# Side-chain replacements in a minibinder against a gamma-butyrobetaine hydroxylase-like domain

A surface that mixes charged and nonpolar groups poses a double problem: a binder must cover the greasy parts while leaving each charge access to water or a partner. The site considered here, on a gamma-butyrobetaine hydroxylase-like N-terminal domain-containing protein from Pseudomonadota, presents arginine and lysine alongside aromatic and aliphatic side chains. All structures and effects on binding below are computed predictions, not measurements.

Target sequence: MSEAPERIAVTNDRSDLRLTFAQGEPLTLSAHRLRAACKCAHCTRARIDNTFPATFEFLSITDVVPQGHFGINIAFSDGHARGIYPWSYLRAIAAA

Starting design, an 82-residue minibinder: SREEVKRRLERRNSRHLGVPVEVDLSDMDEEDVEIAEELLNRGARVSVEPQPGNRANLTFYDKDGEILMVVALPGFRLLRHQ

Computed backbone of the complex, before any changes:
């Protein structure tokens, strides 16, 4: 299980998620990268059916809700809010 | 089916957690259940993270350990014997 961050923040323009850990470098992930990486059931269906969008326009992060020590739920300005992101997955997105 | 998905999740998570569990899919979105069943039928592995309020988060993985899906399970609790 990946370690939870010490601090979770969204930048003032709502374009980026920032994770700060007790040790190591902070991670910064754009709304576009997070939305493109969403693994909710709707996005999974879209990938299976080859209908997942190639690009997303003008995304911002509208909410971040902790899911215990597991990760976070992220809502986006396009109305998409089903995504749950485990800490290990957020690190994987950042490393890609 | 919902009943088959419920059985698979209860069996798998009871083994993983070392205690019996109860899964209730009645409040789970039908599409979430349908995709979960499709992934299980394709051999996906599943893990559970319990959450407060008799809920959980489920993560489905492929054979290489890559995440296929993460969804909320609104009816989940550990069953403990006296």
């Amino acid at each position: 299980m990946s370690e939870a961050p010490e601090r979770i923040a969204v930048t003032n323009d709502r374009s980026d998620l920032r994770l700060t850990f007790a040790q190591g470098e902070p991670l910064t992930l754009s709304a576009h990268r997070l939305r493109a990486a969403c693994k909710c059931a709707h996005c999974t269906r879209a990938r299976i059916d080859n209908t997942f969008p190639a690009t997303f326009e003008f995304l911002s992060i509208t909410d971040v809700v902790p899911q215990g020590h597991f990760g976070i739920n992220i809502a986006f300005s396009d109305g998409h809010a089903r995504g749950i992101y485990p800490w290990s997955y957020l690190r994987a997105i950042a490393a890609a | 089916s919902r009943e088959e998905v419920k059985r698979r999740l209860e069996r798998r998570n009871s083994r993983h957690l070392g205690v019996p569990v109860e899964v209730d899919l009645s409040d789970m979105d039908e599409e979430d259940v349908e995709i979960a069943e499709e992934l299980l039928n394709r051999g996906a592995r599943v893990s559970v993270e319990p959450q407060p309020g008799n809920r959980a988060n489920l993560t489905f993985y492929d054979k290489d350990g890559e995440i296929l899906m993460v969804v909320a399970l609104p009816g989940f609790r550990l069953l403990r014997h006296q």

The binder's second helix lies against target Ala41, Thr44 and Arg45, with acidic groups reaching target Arg82. Its fourth strand hydrogen-bonds to the backbone of target Lys39, and its sheet covers target Phe70, Ile84 and Pro86. Each mutant is built from, and compared with, the best design so far, and only improvements are carried forward.

1. Asp32Arg/Ile67Leu alters an aspartate that forms a salt bridge with target Arg82 and a loop isoleucine resting on target Lys39 and Tyr89. Predicted binding is reduced. Leucine preserves the loop's contacts, whereas the new arginine sits close to target Arg82. Exchanging attraction for repulsion is the likelier cause.

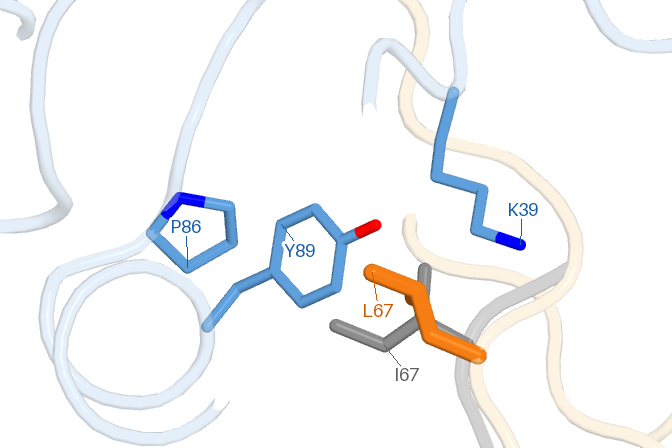
Ile67Leu beside target Lys39, Pro86 and Tyr89, with the old side chain gray, the new one orange and target residues blue. These views use one predicted model apiece and draw its polar contacts as dashes; a bond that most other predictions lack is treated as absent in the text.

2. Glu49His/Asn57Phe changes two sheet residues that touch target Phe70, the asparagine also meeting Ile84. Predicted binding is improved, and both replacements are kept. Histidine stays against target Phe70, while phenylalanine spans target Gln67, Phe70 and Ile84. Rings probably cover this largely nonpolar patch better than a carboxylate and an amide, though their contributions cannot be separated.

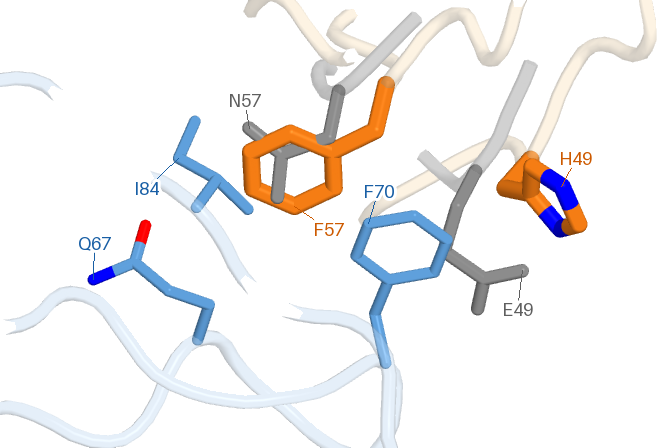
Glu49His and Asn57Phe with target Gln67, Phe70 and Ile84.

3. In the second helix, Glu38Thr/Leu39Lys replaces a glutamate that pairs with target Arg45 and touches Ile48, and a leucine lying on target Thr44. The mutant is expected to be a weaker binder. Threonine makes no lasting contact, lysine only grazes target Thr44, and binder Ile67 and Leu68 lose their backbone hydrogen bonds to the target. Losing the salt bridge plausibly contributes.

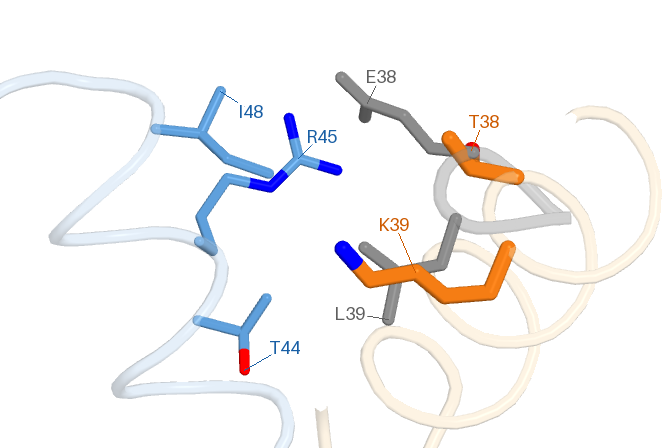
Glu38Thr and Leu39Lys with target Thr44, Arg45 and Ile48.

4. His49Phe/Val70Tyr changes the histidine on target Phe70 and a fourth-strand valine nestled against target Phe70, Ile84 and Pro86. Predicted binding is greatly reduced. Tyrosine retains the backbone hydrogen bond to target Lys39, but trades packing against Phe70 and Ile84 for Lys39 and Tyr89. Binder Phe57 also loses target Phe70, suggesting that tyrosine is too bulky for the valine's place.

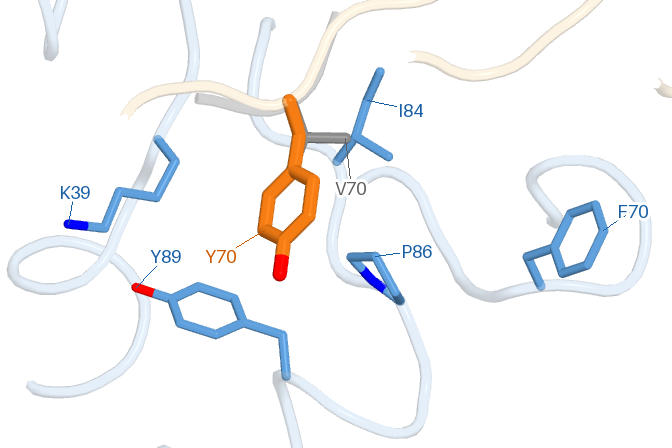
Val70Tyr with target Lys39, Phe70, Ile84, Pro86 and Tyr89.

5. His49Leu/Gln51Glu replaces the same histidine and a second-strand glutamine that merely brushes target Gln67, Gly68 and Phe70. A weaker binder is expected. Leucine still meets target Phe70, and glutamate gains a hydrogen bond to the backbone of target His69, but binder Val70 loses target Phe70. New peripheral contacts may not repay poorer central packing.

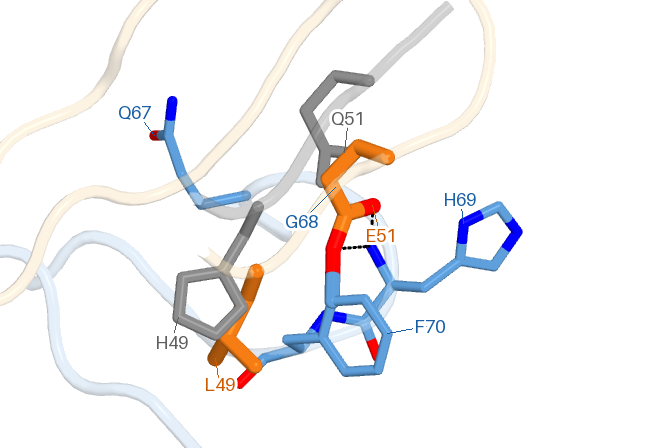
His49Leu and Gln51Glu with target Gln67, Gly68, His69 and Phe70.

6. Leu39Phe/Phe57Pro alters the leucine on target Thr44 and the third-strand ring covering target Gln67, Phe70 and Ile84. Predicted binding falls sharply. The new phenylalanine keeps the leucine's contact, but proline reaches only target Phe70. Proline covers less surface and lacks a backbone NH, so it may disturb both the interface and the sheet.

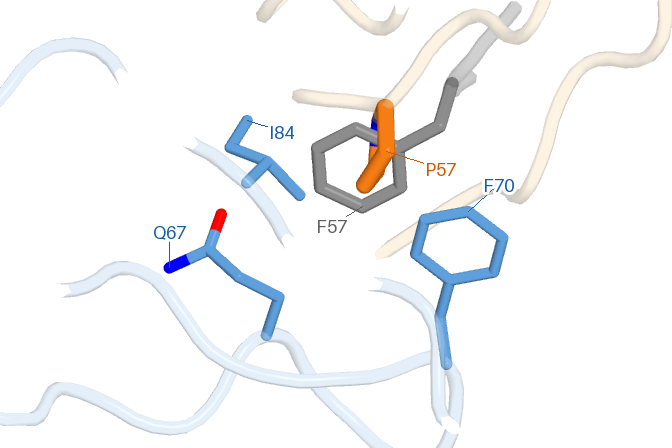
Phe57Pro with target Gln67, Phe70 and Ile84.

7. Gln51Glu/Val70Ile changes the loosely engaged glutamine and adds a carbon to the valine on target Phe70, Ile84 and Pro86. Predicted binding is reduced. Glutamate now touches target Phe70, while isoleucine loses that ring and extends to target Lys39 and Tyr89. The resemblance to tyrosine suggests that even modest enlargement fits poorly here, although the replacement is not tested alone.

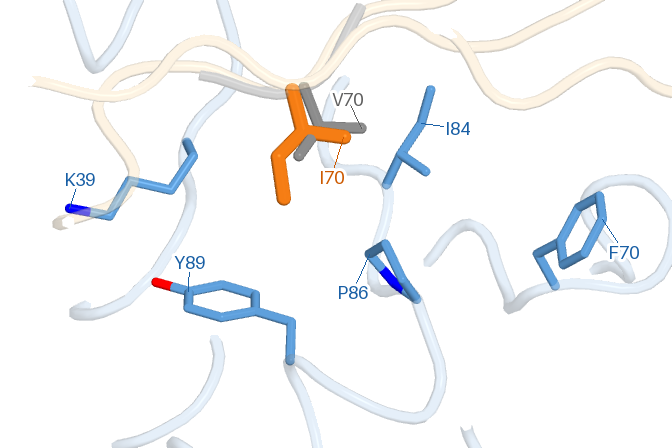
Val70Ile with target Lys39, Phe70, Ile84, Pro86 and Tyr89.

8. Phe57Arg/Val71Ala replaces the ring on target Gln67, Phe70 and Ile84, and a valine that skims target Ala41 and Ile84. This mutant is expected to bind more weakly. Arginine hydrogen-bonds to target Gln67 and touches Phe70 but gives up Ile84, and alanine has no persistent contact. The polar bond probably cannot make up for lost nonpolar coverage.

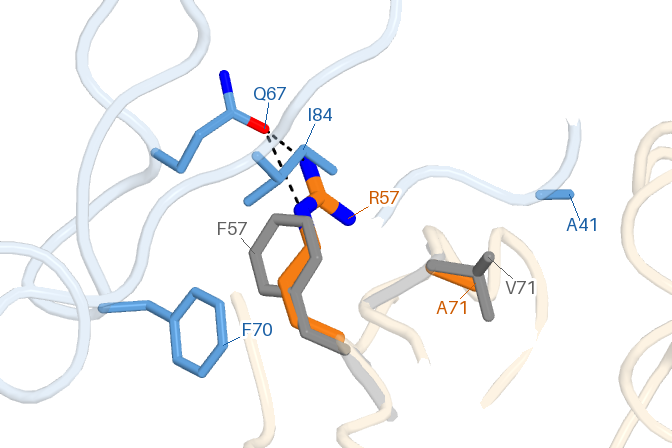
Phe57Arg and Val71Ala with target Ala41, Gln67, Phe70 and Ile84.

9. Glu31His/Ile67Glu changes a helical glutamate that touches target His42 and pairs with Arg82, along with the isoleucine on target Lys39 and Tyr89. The result is a large reduction in predicted binding. Histidine meets target Ala41, His42 and Arg45 without the salt bridge. The new glutamate keeps only target Tyr89, losing the backbone hydrogen bond to Lys39. Either loss could be responsible.

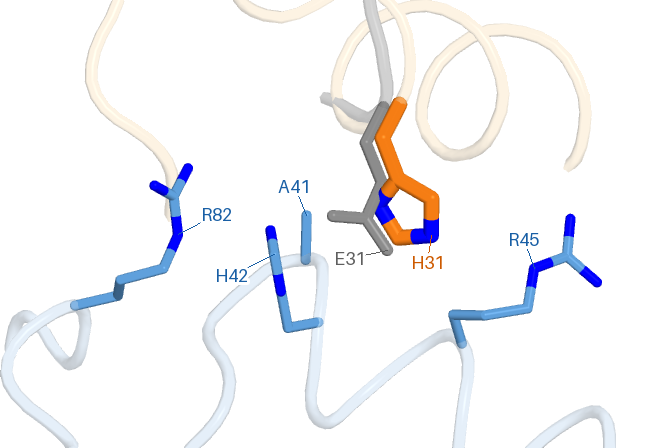
Glu31His with target Ala41, His42, Arg45 and Arg82.

10. Asp29Pro/Ile35Met replaces a loop aspartate paired with target Arg82 and a helical isoleucine against target Ala41, Thr44 and Arg45. The mutant is expected to be a stronger binder and becomes the best design so far. Proline gives up the salt bridge, while methionine keeps the isoleucine's contacts and adds target Ile48, which binder Glu38 releases. Methionine's reach may help, as may a loop stiffened by proline.

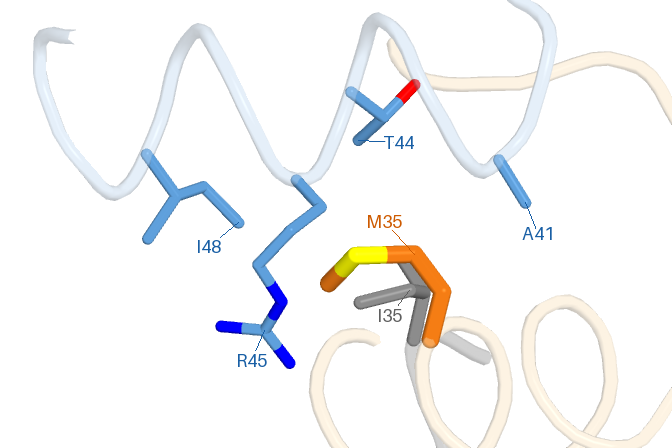
Ile35Met with target Ala41, Thr44, Arg45 and Ile48.

11. Met35Asp/Leu68Val alters that methionine on the target helix and a leucine whose backbone hydrogen-bonds to target Thr44. Predicted binding is much reduced. Valine preserves the hydrogen bond. Aspartate forms a salt bridge with target Arg45 but abandons Ala41, Thr44 and Ile48, suggesting that nonpolar coverage matters more here than charge pairing.

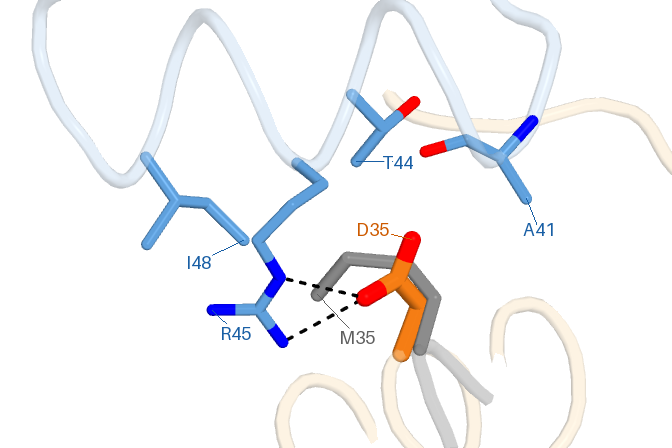
Met35Asp with target Ala41, Thr44, Arg45 and Ile48.

12. Asp32Val/Val70Asn replaces the aspartate paired with target Arg82 and the valine on target Phe70, Ile84 and Pro86. Weaker binding is predicted. The salt bridge disappears, as does binder Glu31's contact with target His42. Asparagine keeps the backbone hydrogen bond but packs only against target Pro86. Each position seems to have received chemistry better suited to the other.

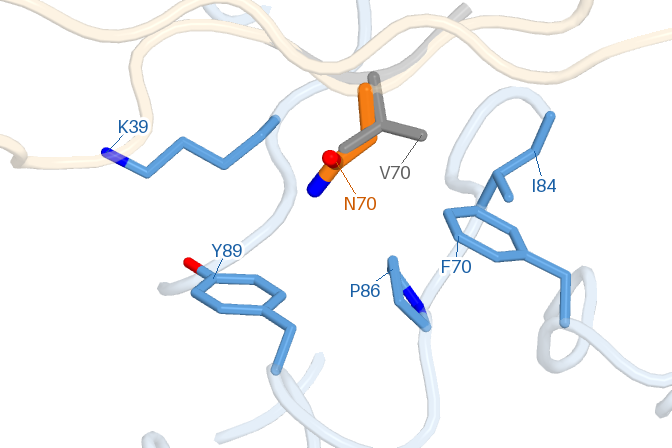
Val70Asn with target Lys39, Phe70, Ile84, Pro86 and Tyr89.

13. Asn13Leu/Gln51Glu changes a first-helix asparagine with no stable target contact and the glutamine brushing target Gln67, Gly68 and Phe70. Predicted binding improves, and both replacements are carried forward. Leucine also makes no stable contact, and glutamate only grazes the same region and target His69. The contacts do not explain the gain.

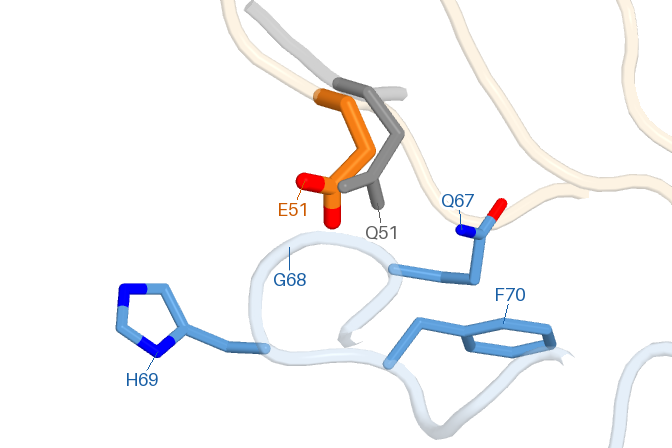
Gln51Glu with target Gln67, Gly68, His69 and Phe70.

14. Met35Lys/Thr59Trp replaces the methionine on target Ala41, Thr44, Arg45 and Ile48, and a third-strand threonine at the fringe of target Phe70. A far weaker binder is expected. The complex cannot be modelled reliably, so the new contacts are unknown. Repulsion between lysine and target Arg45, or crowding by tryptophan, is conceivable.

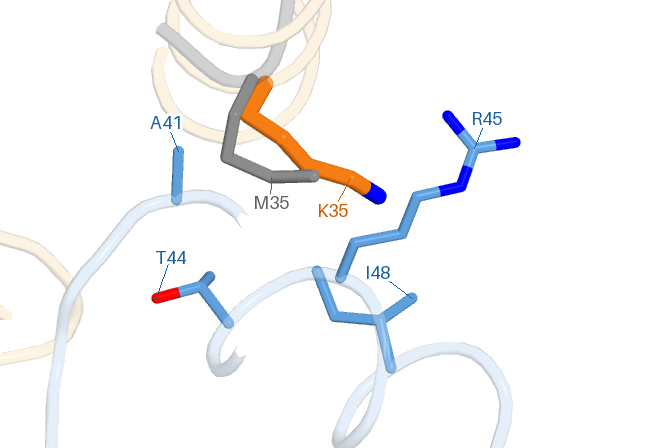
Met35Lys with target Ala41, Thr44, Arg45 and Ile48.

15. Ile67Trp/Leu68Ala alters the isoleucine on target Lys39 and Tyr89 and the leucine hydrogen-bonded to target Thr44. Predicted binding is essentially unchanged, so neither is kept. Tryptophan lies on target Pro86, Ser88 and Tyr89, and both positions retain their hydrogen bonds. Because these bonds use the binder's backbone, the side chains probably have some freedom.

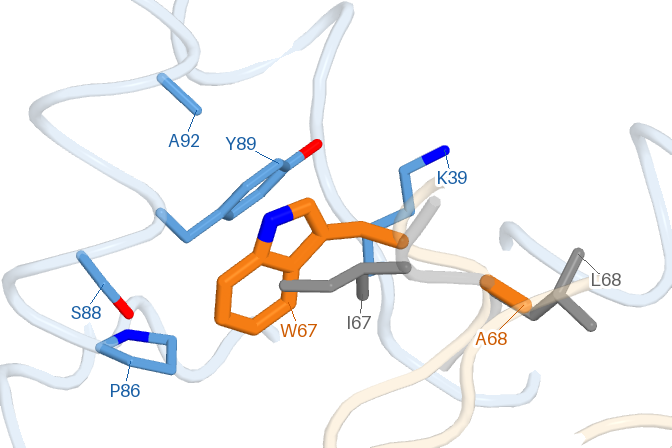
Ile67Trp and Leu68Ala with target Lys39, Pro86, Ser88, Tyr89 and Ala92.

16. Glu51Ser/Met69Ala shortens the glutamate skimming target Gln67 through Phe70 and a fourth-strand methionine on target Cys40, Ala41 and Thr44. The mutant is expected to bind about as well as the best design so far. Serine has no lasting contact and alanine retains only target Thr44, so the lost contacts appear to contribute little.

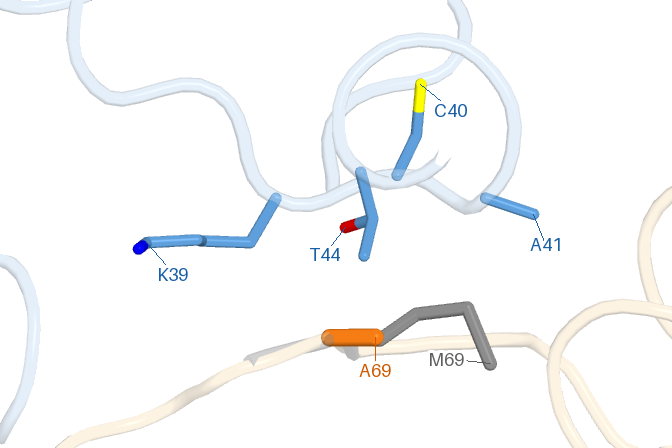
Met69Ala with target Lys39, Cys40, Ala41 and Thr44.

17. Phe57His/Leu68Ala changes the ring on target Gln67, Phe70 and Ile84, and the leucine bonded through its backbone to target Thr44. Predicted binding stays about level. Histidine covers the same residues and hydrogen-bonds to target Gln67, while alanine keeps the backbone bond. A flat ring seems to serve at position 57 even when it is more polar.

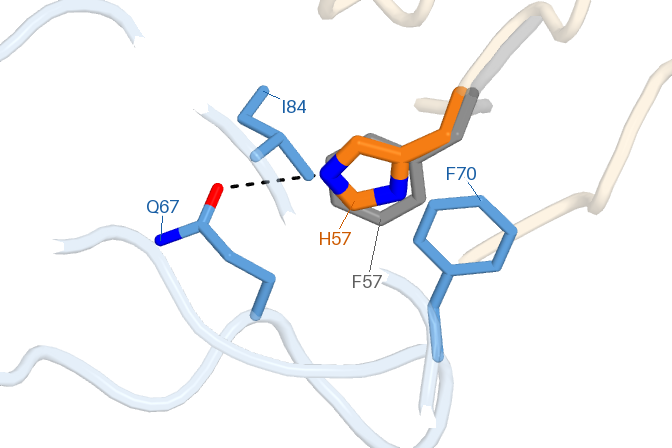
Phe57His with target Gln67, Phe70 and Ile84.

18. Met35Lys/Phe57Glu replaces the methionine lying along the target helix and the ring on target Gln67, Phe70 and Ile84. Predicted binding drops steeply. No dependable arrangement of the complex emerges, so contacts cannot be assigned. Placing charges at both packing positions is a plausible cause, in line with the earlier charged replacements there.

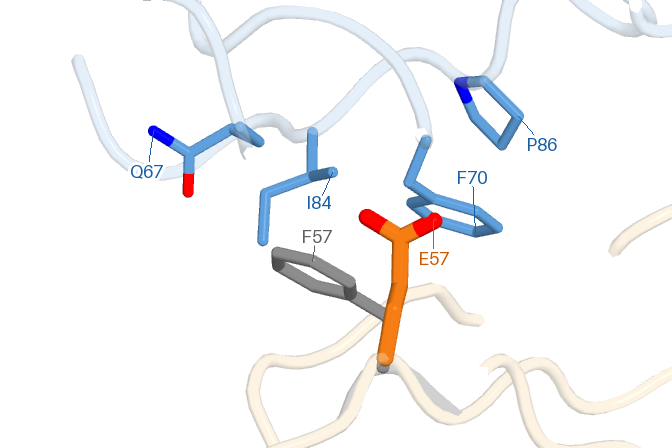
Phe57Glu, laid onto the earlier design's pose, with target Gln67, Phe70, Ile84 and Pro86.

19. Thr59Ala/Val71Ala trims a threonine that grazes target Phe70 and a valine that grazes target Ala41 and Ile84. There is no appreciable change in predicted binding. Neither alanine makes a firm contact, although binder Glu51 gains hydrogen bonding to target His69. Both original side chains seem dispensable, which points to Phe57Arg as the likelier cause of the loss in mutant 8.

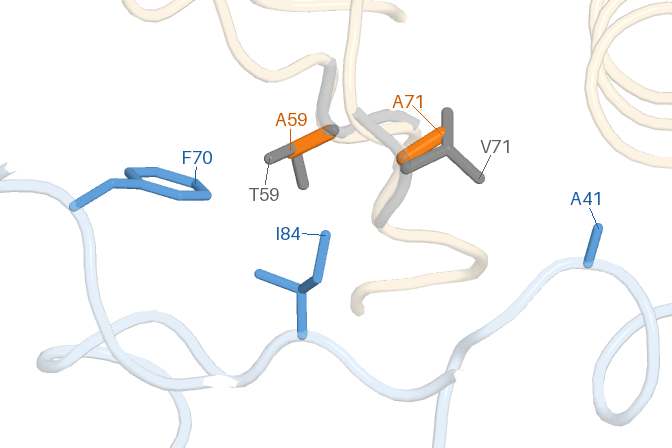
Thr59Ala and Val71Ala with target Ala41, Phe70 and Ile84.

The best design overall is mutant 13, carrying Asn13Leu/Asp29Pro/Ile35Met/Glu49His/Gln51Glu/Asn57Phe. It is expected to be a much stronger binder than the starting design, and its interface is predicted with confidence.

Final sequence: SREEVKRRLERRLSRHLGVPVEVDLSDMPEEDVEMAEELLNRGARVSVHPEPGNRAFLTFYDKDGEILMVVALPGFRLLRHQ

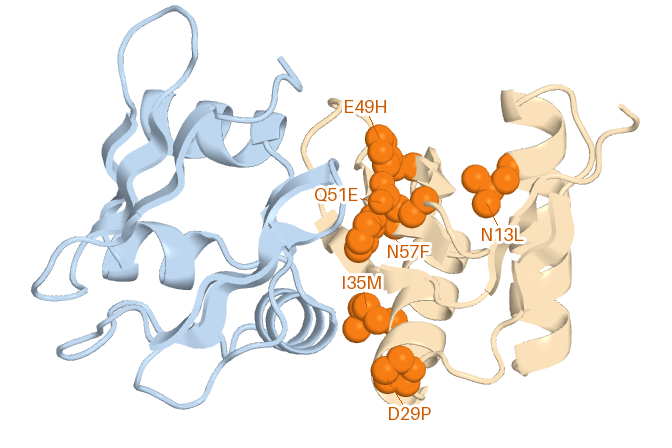
The final complex, with the target pale blue, the binder pale orange and side chains that differ from the start as orange spheres.

Because the replacements come in pairs, preferences at single positions remain inferences. Over target Phe70, Ile84 and Pro86, the predictions favor a binder sheet with phenylalanine or histidine at position 57, histidine at 49 and a compact valine at 70. Against the target helix, they favor a long nonpolar side chain, methionine, at 35. Around this packing they favor acids, with binder Glu31 and Asp32 facing target Arg82 and binder Glu38 facing target Arg45, and backbone hydrogen bonds from binder positions 67, 68 and 70 to target Lys39 and Thr44.

Binder positions 51, 59, 68, 69 and 71 appear to tolerate smaller side chains, and 67 accepts tryptophan. The predictions argue against charge at 35 or 57, proline at 57, glutamate at 67, a larger or polar residue at 70, and removal of the helical acids that meet the target's arginines.